# Side-chain swaps in a nanobody against an archaeal TfoX N-terminal domain-containing protein

The target, an archaeal TfoX N-terminal domain-containing protein: MKWYNEELTSKLRESLEKEIIGWYKVTSKKMLGCPCYLANGKMFAGLITKAVVITKLTEFEIIEIKKLHETKPFNVGGKTLKKWGCLPLDPIDLKSILPLIVKSYERALNKK

The starting nanobody: QVQLQESGGGLVQAGGSLRLSCAASGSNFRIKRMGWYRQAPGKQRELVAHSFGEYGEVYADSVKGRFTISRDNAKNTVYLQMNSLKPEDTAVYYCNAHVRTSSGDYYSYWGQGTQVTVSS

Predicted structure:
Amino acid sequence: MKWYNEELTSKLRESLEKEIIGWYKVTSKKMLGCPCYLANGKMFAGLITKAVVITKLTEFEIIEIKKLHETKPFNVGGKTLKKWGCLPLDPIDLKSILPLIVKSYERALNKK
Amino acid sequence: QVQLQESGGGLVQAGGSLRLSCAASGSNFRIKRMGWYRQAPGKQRELVAHSFGEYGEVYADSVKGRFTISRDNAKNTVYLQMNSLKPEDTAVYYCNAHVRTSSGDYYSYWGQGTQVTVSS
């Protein structure tokens, strides 16, 4: 039931926020205890324990991630969110997924 | 301190092209990200394009396919190639840079702006 452990994830959160919190129209909030990052009010990324969640990916991009990274299905209320990538990640590997975070950010920023 | 100087604005007919430049100057800094924003009279400043270096570029939907952002890291300069210009592109265009200082702090700097006017 606890989706986010700050003690276990603090280095990943620090690394992620150092990259993204200053981006145009980015805000953050907690949802179900998890840090969530929004562009223009739309979520583009978030954190669960030891993992980055990227919310605005195409099905092709999710397939490409699975070739290079361990991924997990992300379920909320019994529903699997097919367009969300959930990537367990050490902080040192964050830069390898930044291109995907930038794409998710652009889509969130431009969504009505 | 970092100073940003825009250039390349002007008056152009619809369908025309312009190339904006923004040069960053100062000491003891490293540019992380650079981009272009615009503000038309009576409107809020909006993103046009932003370069994240090797991690990609972001464009507003209204300019995708017409505008291209690029960087020359040796000159600390960002460019905006603006093609197929429309009257609704008329605005003051501002350069923005996010930098890391030698002390490790992060700052955001803005240029003074350059006017782009597209006549029909």

The target site combines a loop, Gly22 to Lys25, with helical residues: Lys18, Glu19 and a face running from Lys95 to Asn110. It offers aromatic and aliphatic surface interspersed with charges. The starting binder meets the helical face mainly through CDR2, its second complementarity-determining region, while its framework residues Tyr37, Arg45 and Leu47 engage target Tyr24.

Numbering is sequential along each chain and follows no antibody scheme. None of these nanobodies has been made or assayed, so every structure and outcome is a prediction. Each trial modifies the working design, the best sequence up to that point.

## Trial 1: R33G + F52W

R33G + F52W scores far below the starting design. Binder Arg33 in CDR1 originally rests against target Trp23, and binder Phe52 in CDR2 against Trp23, Val102 and Tyr105. The variant has no reliable placement. Removing one side chain while enlarging the other may spoil the fit around Trp23.

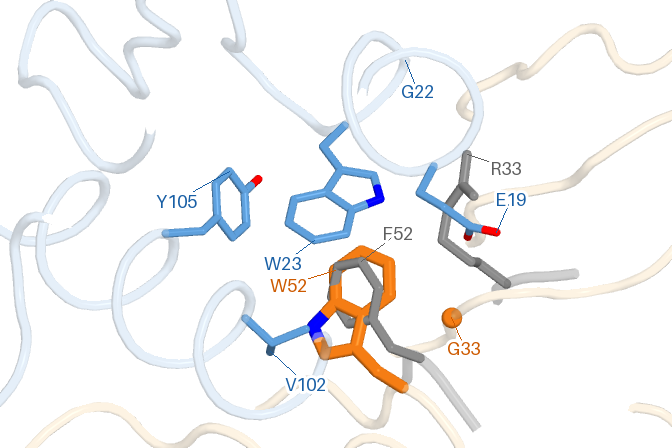
R33G + F52W, with old side chains gray, new ones orange, and target Glu19, Gly22, Trp23, Val102 and Tyr105 blue. The close-ups each come from a single predicted structure, whose polar contacts are dashed; the discussion ignores those that don't recur across predictions.

## Trial 2: K32R

K32R is strongly disfavored by the calculation. Binder Lys32, in CDR1, lies near the similarly charged target Lys95. Arginine keeps that charge on a bulkier group, but its binding geometry is uncertain, and the contacts do not explain so large a loss.

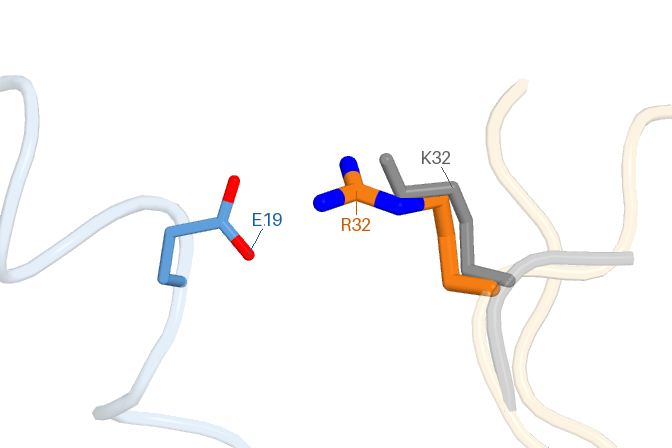
K32R overlaid on the working design's pose, with target Glu19.

## Trial 3: F52L + Y59F

F52L + Y59F gives a much poorer predicted binder, with no dependable pose. Binder Tyr59, in CDR2, hydrogen-bonds to target Glu106 and Asn110 through its backbone, which phenylalanine retains. Suspicion therefore falls on the ring lost at position 52, although the pair cannot establish this.

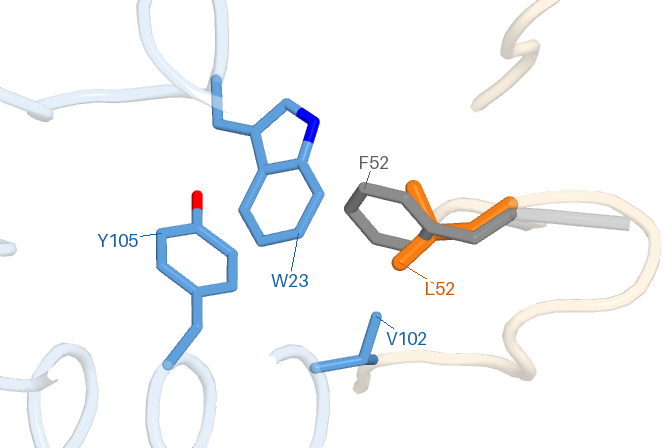
F52L overlaid on the earlier pose, with target Trp23, Val102 and Tyr105.

## Trial 4: F52L + Y106L

F52L + Y106L is expected to reduce affinity sharply. The binder gives up both the Phe52 ring and that of CDR3 Tyr106, which lies against target Lys18. Leucine is hydrophobic but offers no flat face, perhaps explaining why no convincing complex emerges.

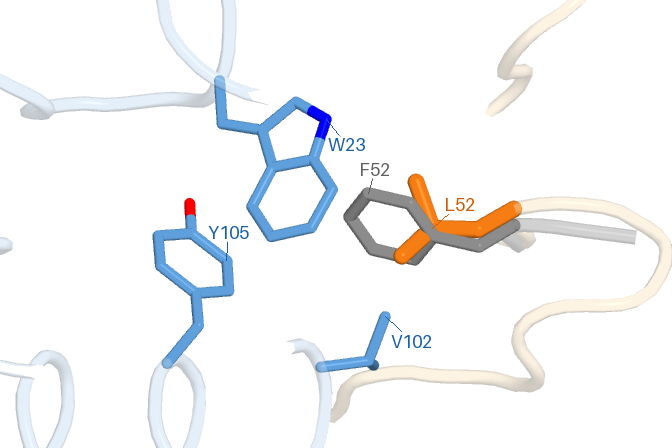
F52L superimposed on the working design beside target Trp23, Val102 and Tyr105.

## Trial 5: F52N + Y59M

The calculation heavily disfavors F52N + Y59M and cannot settle on a binding mode. Asparagine would put a small polar amide against the target's nonpolar Trp23 and Val102, a plausible mismatch. Any effect of methionine at binder position 59 remains unresolved.

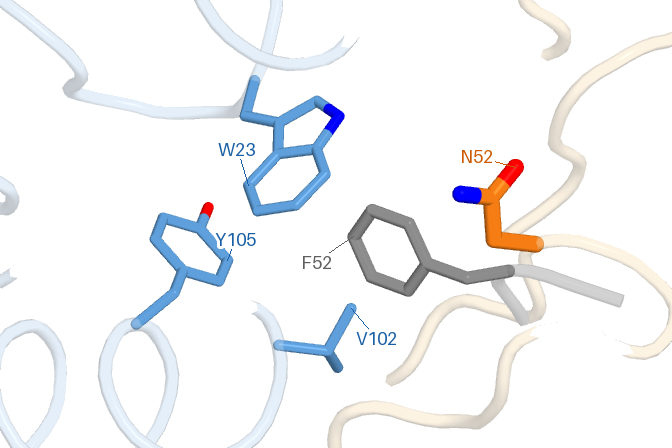
F52N laid onto the earlier pose, with target Trp23, Val102 and Tyr105.

## Trial 6: F52I + Y59P + Y106G

F52I + Y59P + Y106G scores far below the working design. Three aromatic side chains disappear, and the new contacts cannot be assigned. Proline also removes the amide hydrogen and restricts the backbone at binder position 59, which could disturb the bonds to target Glu106 and Asn110.

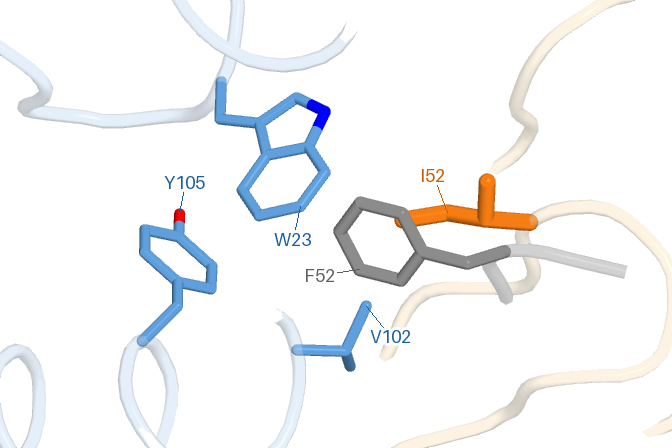
F52I superimposed on the earlier pose near target Trp23, Val102 and Tyr105.

## Trial 7: Y55F + Y59T

With Y55F + Y59T, predicted affinity falls steeply. Binder Tyr55, in CDR2, normally covers target Lys95, Leu98 and Pro99. The missing hydroxyl, the branched threonine at position 59, or both could be responsible; the modelled complex is too uncertain to say.

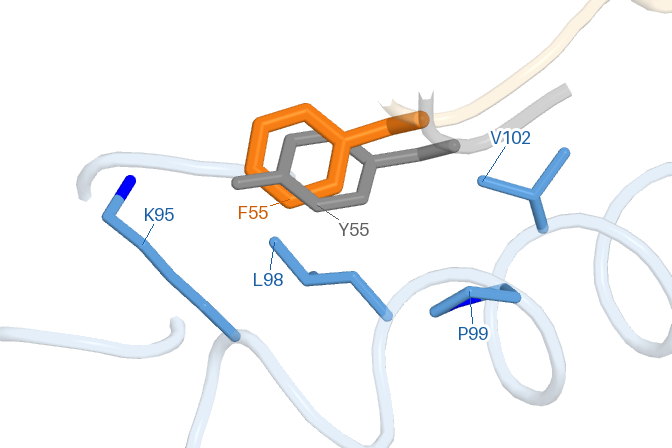
Y55F overlaid on the earlier pose, with target Lys95, Leu98, Pro99 and Val102.

## Trial 8: S108N

S108N scores above the starting sequence and becomes the working design. Neither serine nor asparagine at this CDR3 position touches the target consistently, so direct contacts do not account for the gain.

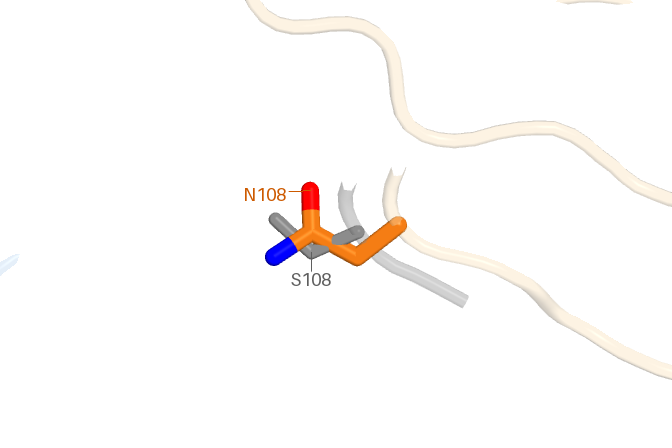
S108N, with no target residue near enough to draw.

## Trial 9: F52I

F52I, made with Asn108 in place, is a much poorer predicted binder. This swap alone leaves the nanobody without a well-defined pose. Hydrophobicity by itself thus appears insufficient for the patch formed by target Trp23, Val102 and Tyr105.

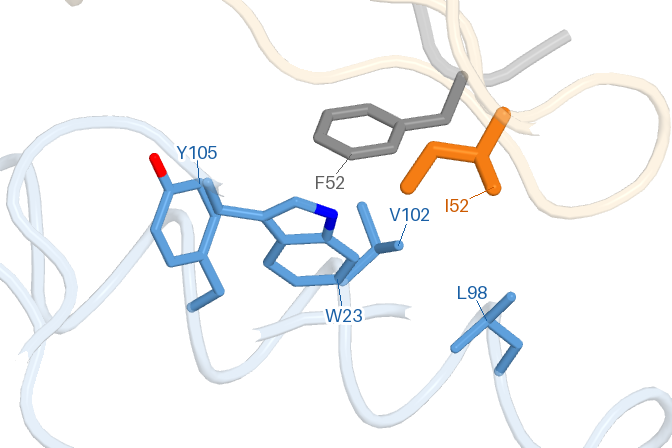
F52I with target Trp23, Leu98, Val102 and Tyr105.

## Trial 10: F52L + V58T

F52L + V58T is strongly disfavored by the calculation. Binder Val58, in CDR2, sits against target Tyr105 and Glu106. Threonine has a similar shape but exchanges a methyl group for a hydroxyl. Both swaps could weaken packing around Tyr105, though there is no trustworthy structure to confirm it.

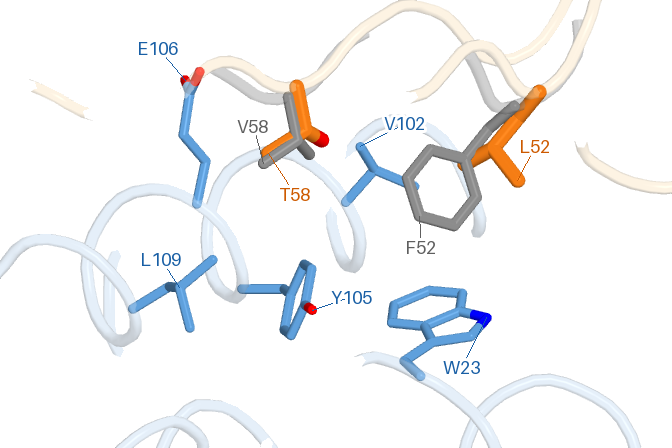
F52L + V58T overlaid on the earlier pose, with target Trp23, Val102, Tyr105, Glu106 and Leu109.

## Trial 11: F52M + V58I

F52M + V58I is expected to reduce affinity greatly. Both binder positions stay nonpolar, yet the docking becomes uncertain. Flexible methionine may substitute poorly for a rigid ring, and isoleucine adds bulk beside target Tyr105.

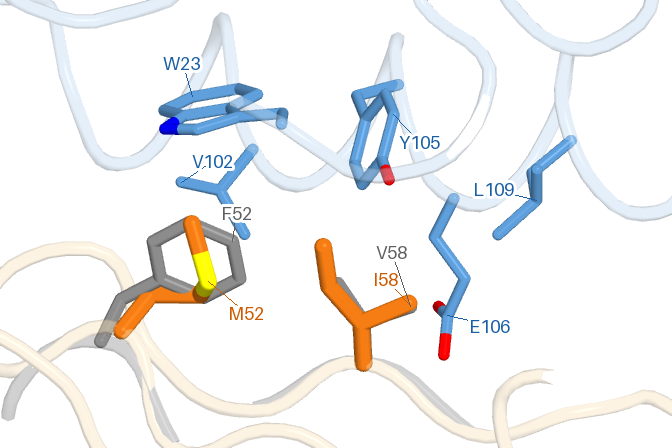
F52M + V58I laid onto the earlier pose, with target Trp23, Val102, Tyr105, Glu106 and Leu109.

## Trial 12: N28G + R33W

N28G + R33W is favored by the calculation, and both CDR1 swaps join S108N in the working design. Binder position 28 has no persistent target contact before or after, and Trp33 only grazes target Trp23, where arginine had rested.

The new contacts arise elsewhere. Binder His98 meets target Trp23, framework Trp110 meets target Tyr24, and binder Asn108 hydrogen-bonds to the backbone of target Gly22. Meanwhile, binder Leu47 leaves Tyr24 and binder Val58 leaves Tyr105. The benefit may come from this resettling of the interface, and neither swap can be credited alone.

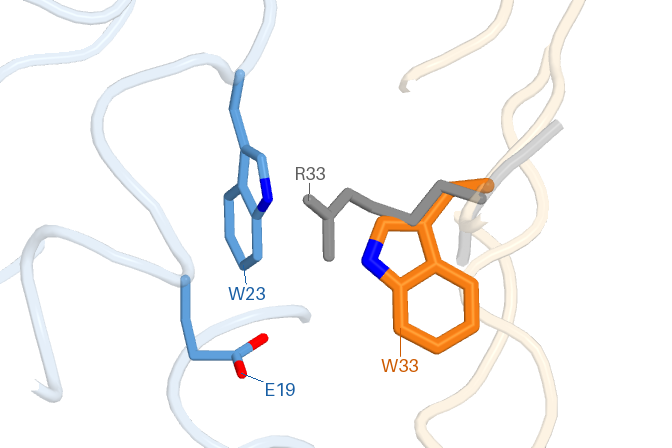
R33W with target Glu19 and Trp23.

## Trial 13: W33Y + H98N + Y106D

W33Y + H98N + Y106D is a better predicted binder, and all three swaps are carried forward. Binder Tyr33 hydrogen-bonds to target Glu19, replacing tryptophan's glancing contact with Trp23. In CDR3, Asn98 gives up histidine's packing against Trp23 and merely brushes target Gly22, while Asp106 keeps little of tyrosine's contact with target Lys18.

The backbone of binder Gly104 also gains a hydrogen bond to Lys18. These polar contacts may outweigh the lost packing, and aspartate's negative charge may suit the nearby lysine, but the individual contributions are unknown.

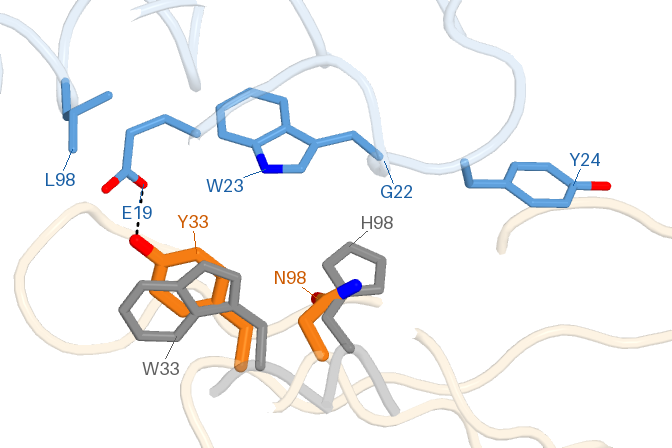
W33Y + H98N with target Glu19, Gly22, Trp23, Tyr24 and Leu98.

## Trial 14: F52I

In this new background, F52I scores far below the working design. Isoleucine reaches target Trp23 and Val102 but not Tyr105. Target Glu19 loses its hydrogen bond to binder Tyr33 and a salt bridge that binder Lys32 makes in the working design.

Instead, Lys32 bonds to the target backbone at Lys18, and Tyr33 bonds to it at Gly22 while leaning on Trp23. The backbone bond from binder Arg45 to target Tyr24 also goes. Phe52 therefore seems to help position distant contacts.

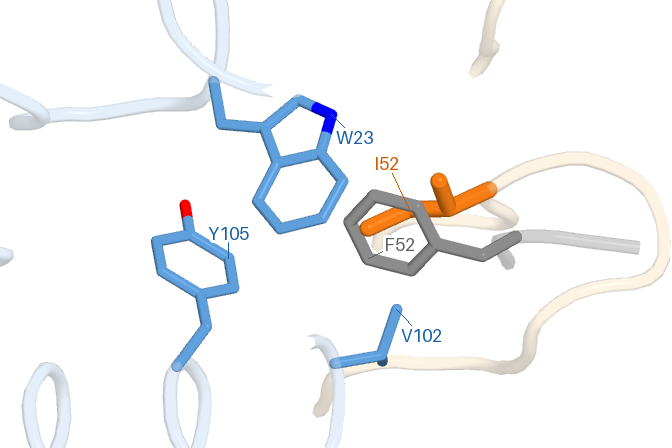
F52I beside target Trp23, Val102 and Tyr105.

## Trial 15: F52Y + Y55W

The calculation strongly disfavors F52Y + Y55W. Both CDR2 residues remain aromatic but grow, and no credible pose results. Crowding against the target surface from Leu98 to Tyr105 is possible, from either swap.

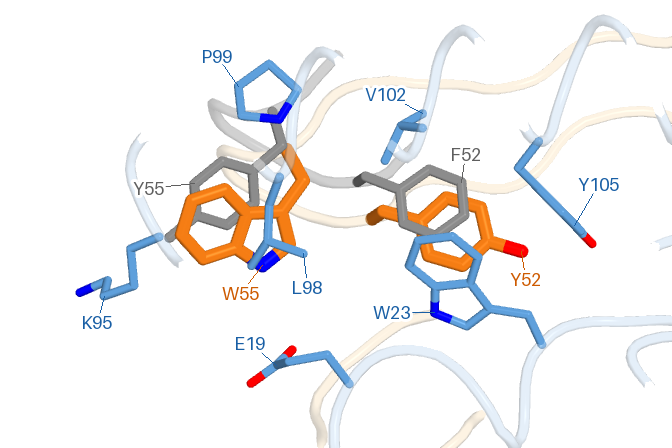
F52Y + Y55W with target Glu19, Trp23, Lys95, Leu98, Pro99, Val102 and Tyr105.

## Trial 16: F52V

F52V yields a much poorer predicted binder. Like isoleucine, valine retains target Trp23 and Val102 but falls short of Tyr105. Binder Lys32 and Tyr33 again trade Glu19 for the target backbone, and binder Gly104 loses its bond to Lys18. The repetition suggests that a smaller residue here changes how CDR1 sits.

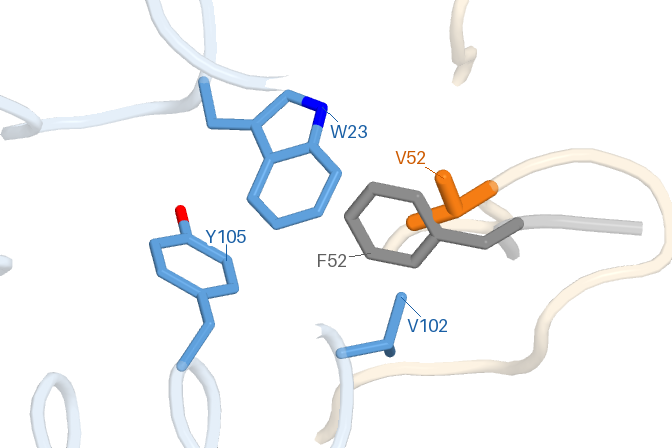
F52V with target Trp23, Val102 and Tyr105.

## Trial 17: F52W

F52W on its own is expected to reduce affinity severely, and the binder can no longer be placed with confidence. Aromatic character is apparently not enough: the larger indole may not fit where phenylalanine meets target Trp23, Val102 and Tyr105.

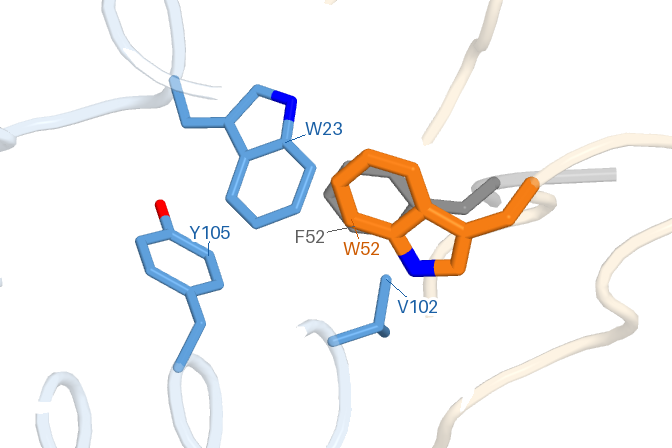
F52W beside target Trp23, Val102 and Tyr105.

## Trial 18: Y33D + Y55K + D106N

Y33D + Y55K + D106N scores far below the working design. Binder Asp33 loses the bond to target Glu19, which it may repel, and only skims Trp23. Binder Lys55 forms a salt bridge with Glu19 and keeps Leu98, but abandons Lys95 and Pro99. Binder position 106 remains in marginal contact with Lys18.

Binder Lys32 shifts from Glu19 to the backbone of Lys18, and binder Gly104 and Asn108 lose their hydrogen bonds to the target. The new salt bridge seems to be poor compensation for these losses.

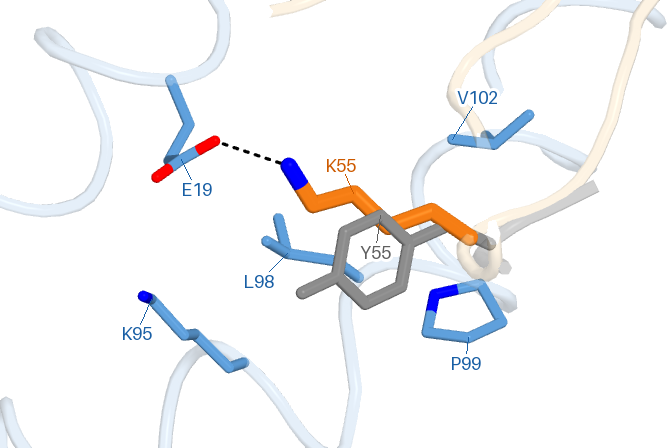
Y55K with target Glu19, Lys95, Leu98, Pro99 and Val102.

## Trial 19: Y33F + Y55F

Y33F + Y55F is heavily disfavored by the calculation. Each swap removes only a hydroxyl. Binder Phe55 still covers target Lys95, Leu98 and Pro99, whereas Phe33 cannot hydrogen-bond to target Glu19 and scarcely reaches Trp23. That lost bond is a plausible cause, but Y55F also features in trial 7 and is never tested alone.

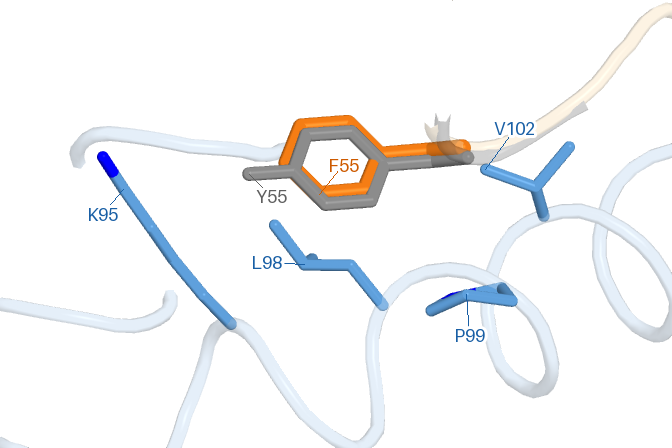
Y55F with target Lys95, Leu98, Pro99 and Val102.

## The final design: N28G + R33Y + H98N + Y106D + S108N

The design from trial 13 is the best overall and scores far above the starting nanobody.

Its sequence: QVQLQESGGGLVQAGGSLRLSCAASGSGFRIKYMGWYRQAPGKQRELVAHSFGEYGEVYADSVKGRFTISRDNAKNTVYLQMNSLKPEDTAVYYCNANVRTSSGDDYNYWGQGTQVTVSS

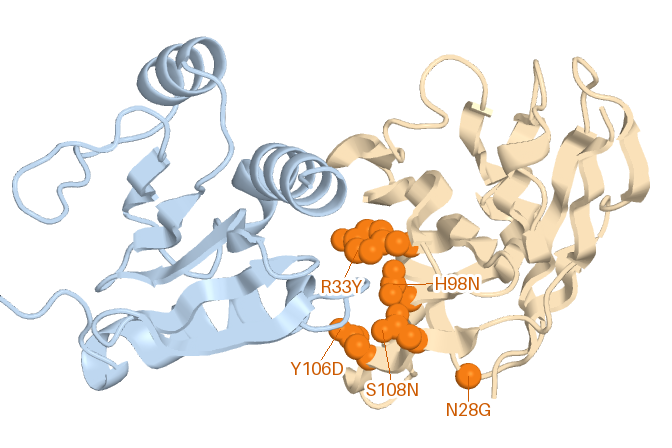
The final complex, with the target pale blue, the binder pale orange and side chains that differ from the start as orange spheres.

## What the predictions favor against this target

The clearest preference is for phenylalanine at binder position 52, spanning target Trp23, Val102 and Tyr105. Isoleucine, valine and tryptophan are each strongly disfavored alone, and every combination that replaces it also scores poorly. Nearby, the favored designs keep Tyr55 over target Lys95, Leu98 and Pro99, Val58 against Glu106, and the Tyr59 backbone bonded to Glu106 and Asn110.

Around this core, the predictions favor polar partners: binder Lys32 and Tyr33 for target Glu19, binder Asn108 for the Gly22 backbone, and the binder's Gly104 backbone for Lys18. The unaltered framework also takes part, with Tyr37, Arg45 and Trp110 at target Tyr24, Leu47 at Leu109, Asp61 at Asn110, and Lys64 in a salt bridge with Glu106.

The calculations argue against resizing Phe52 and, at least in the starting background, against arginine at position 32. With less certainty, because those swaps come in groups, they also discourage replacing Tyr59, or exchanging Tyr33 and Tyr55 for phenylalanine or charged residues.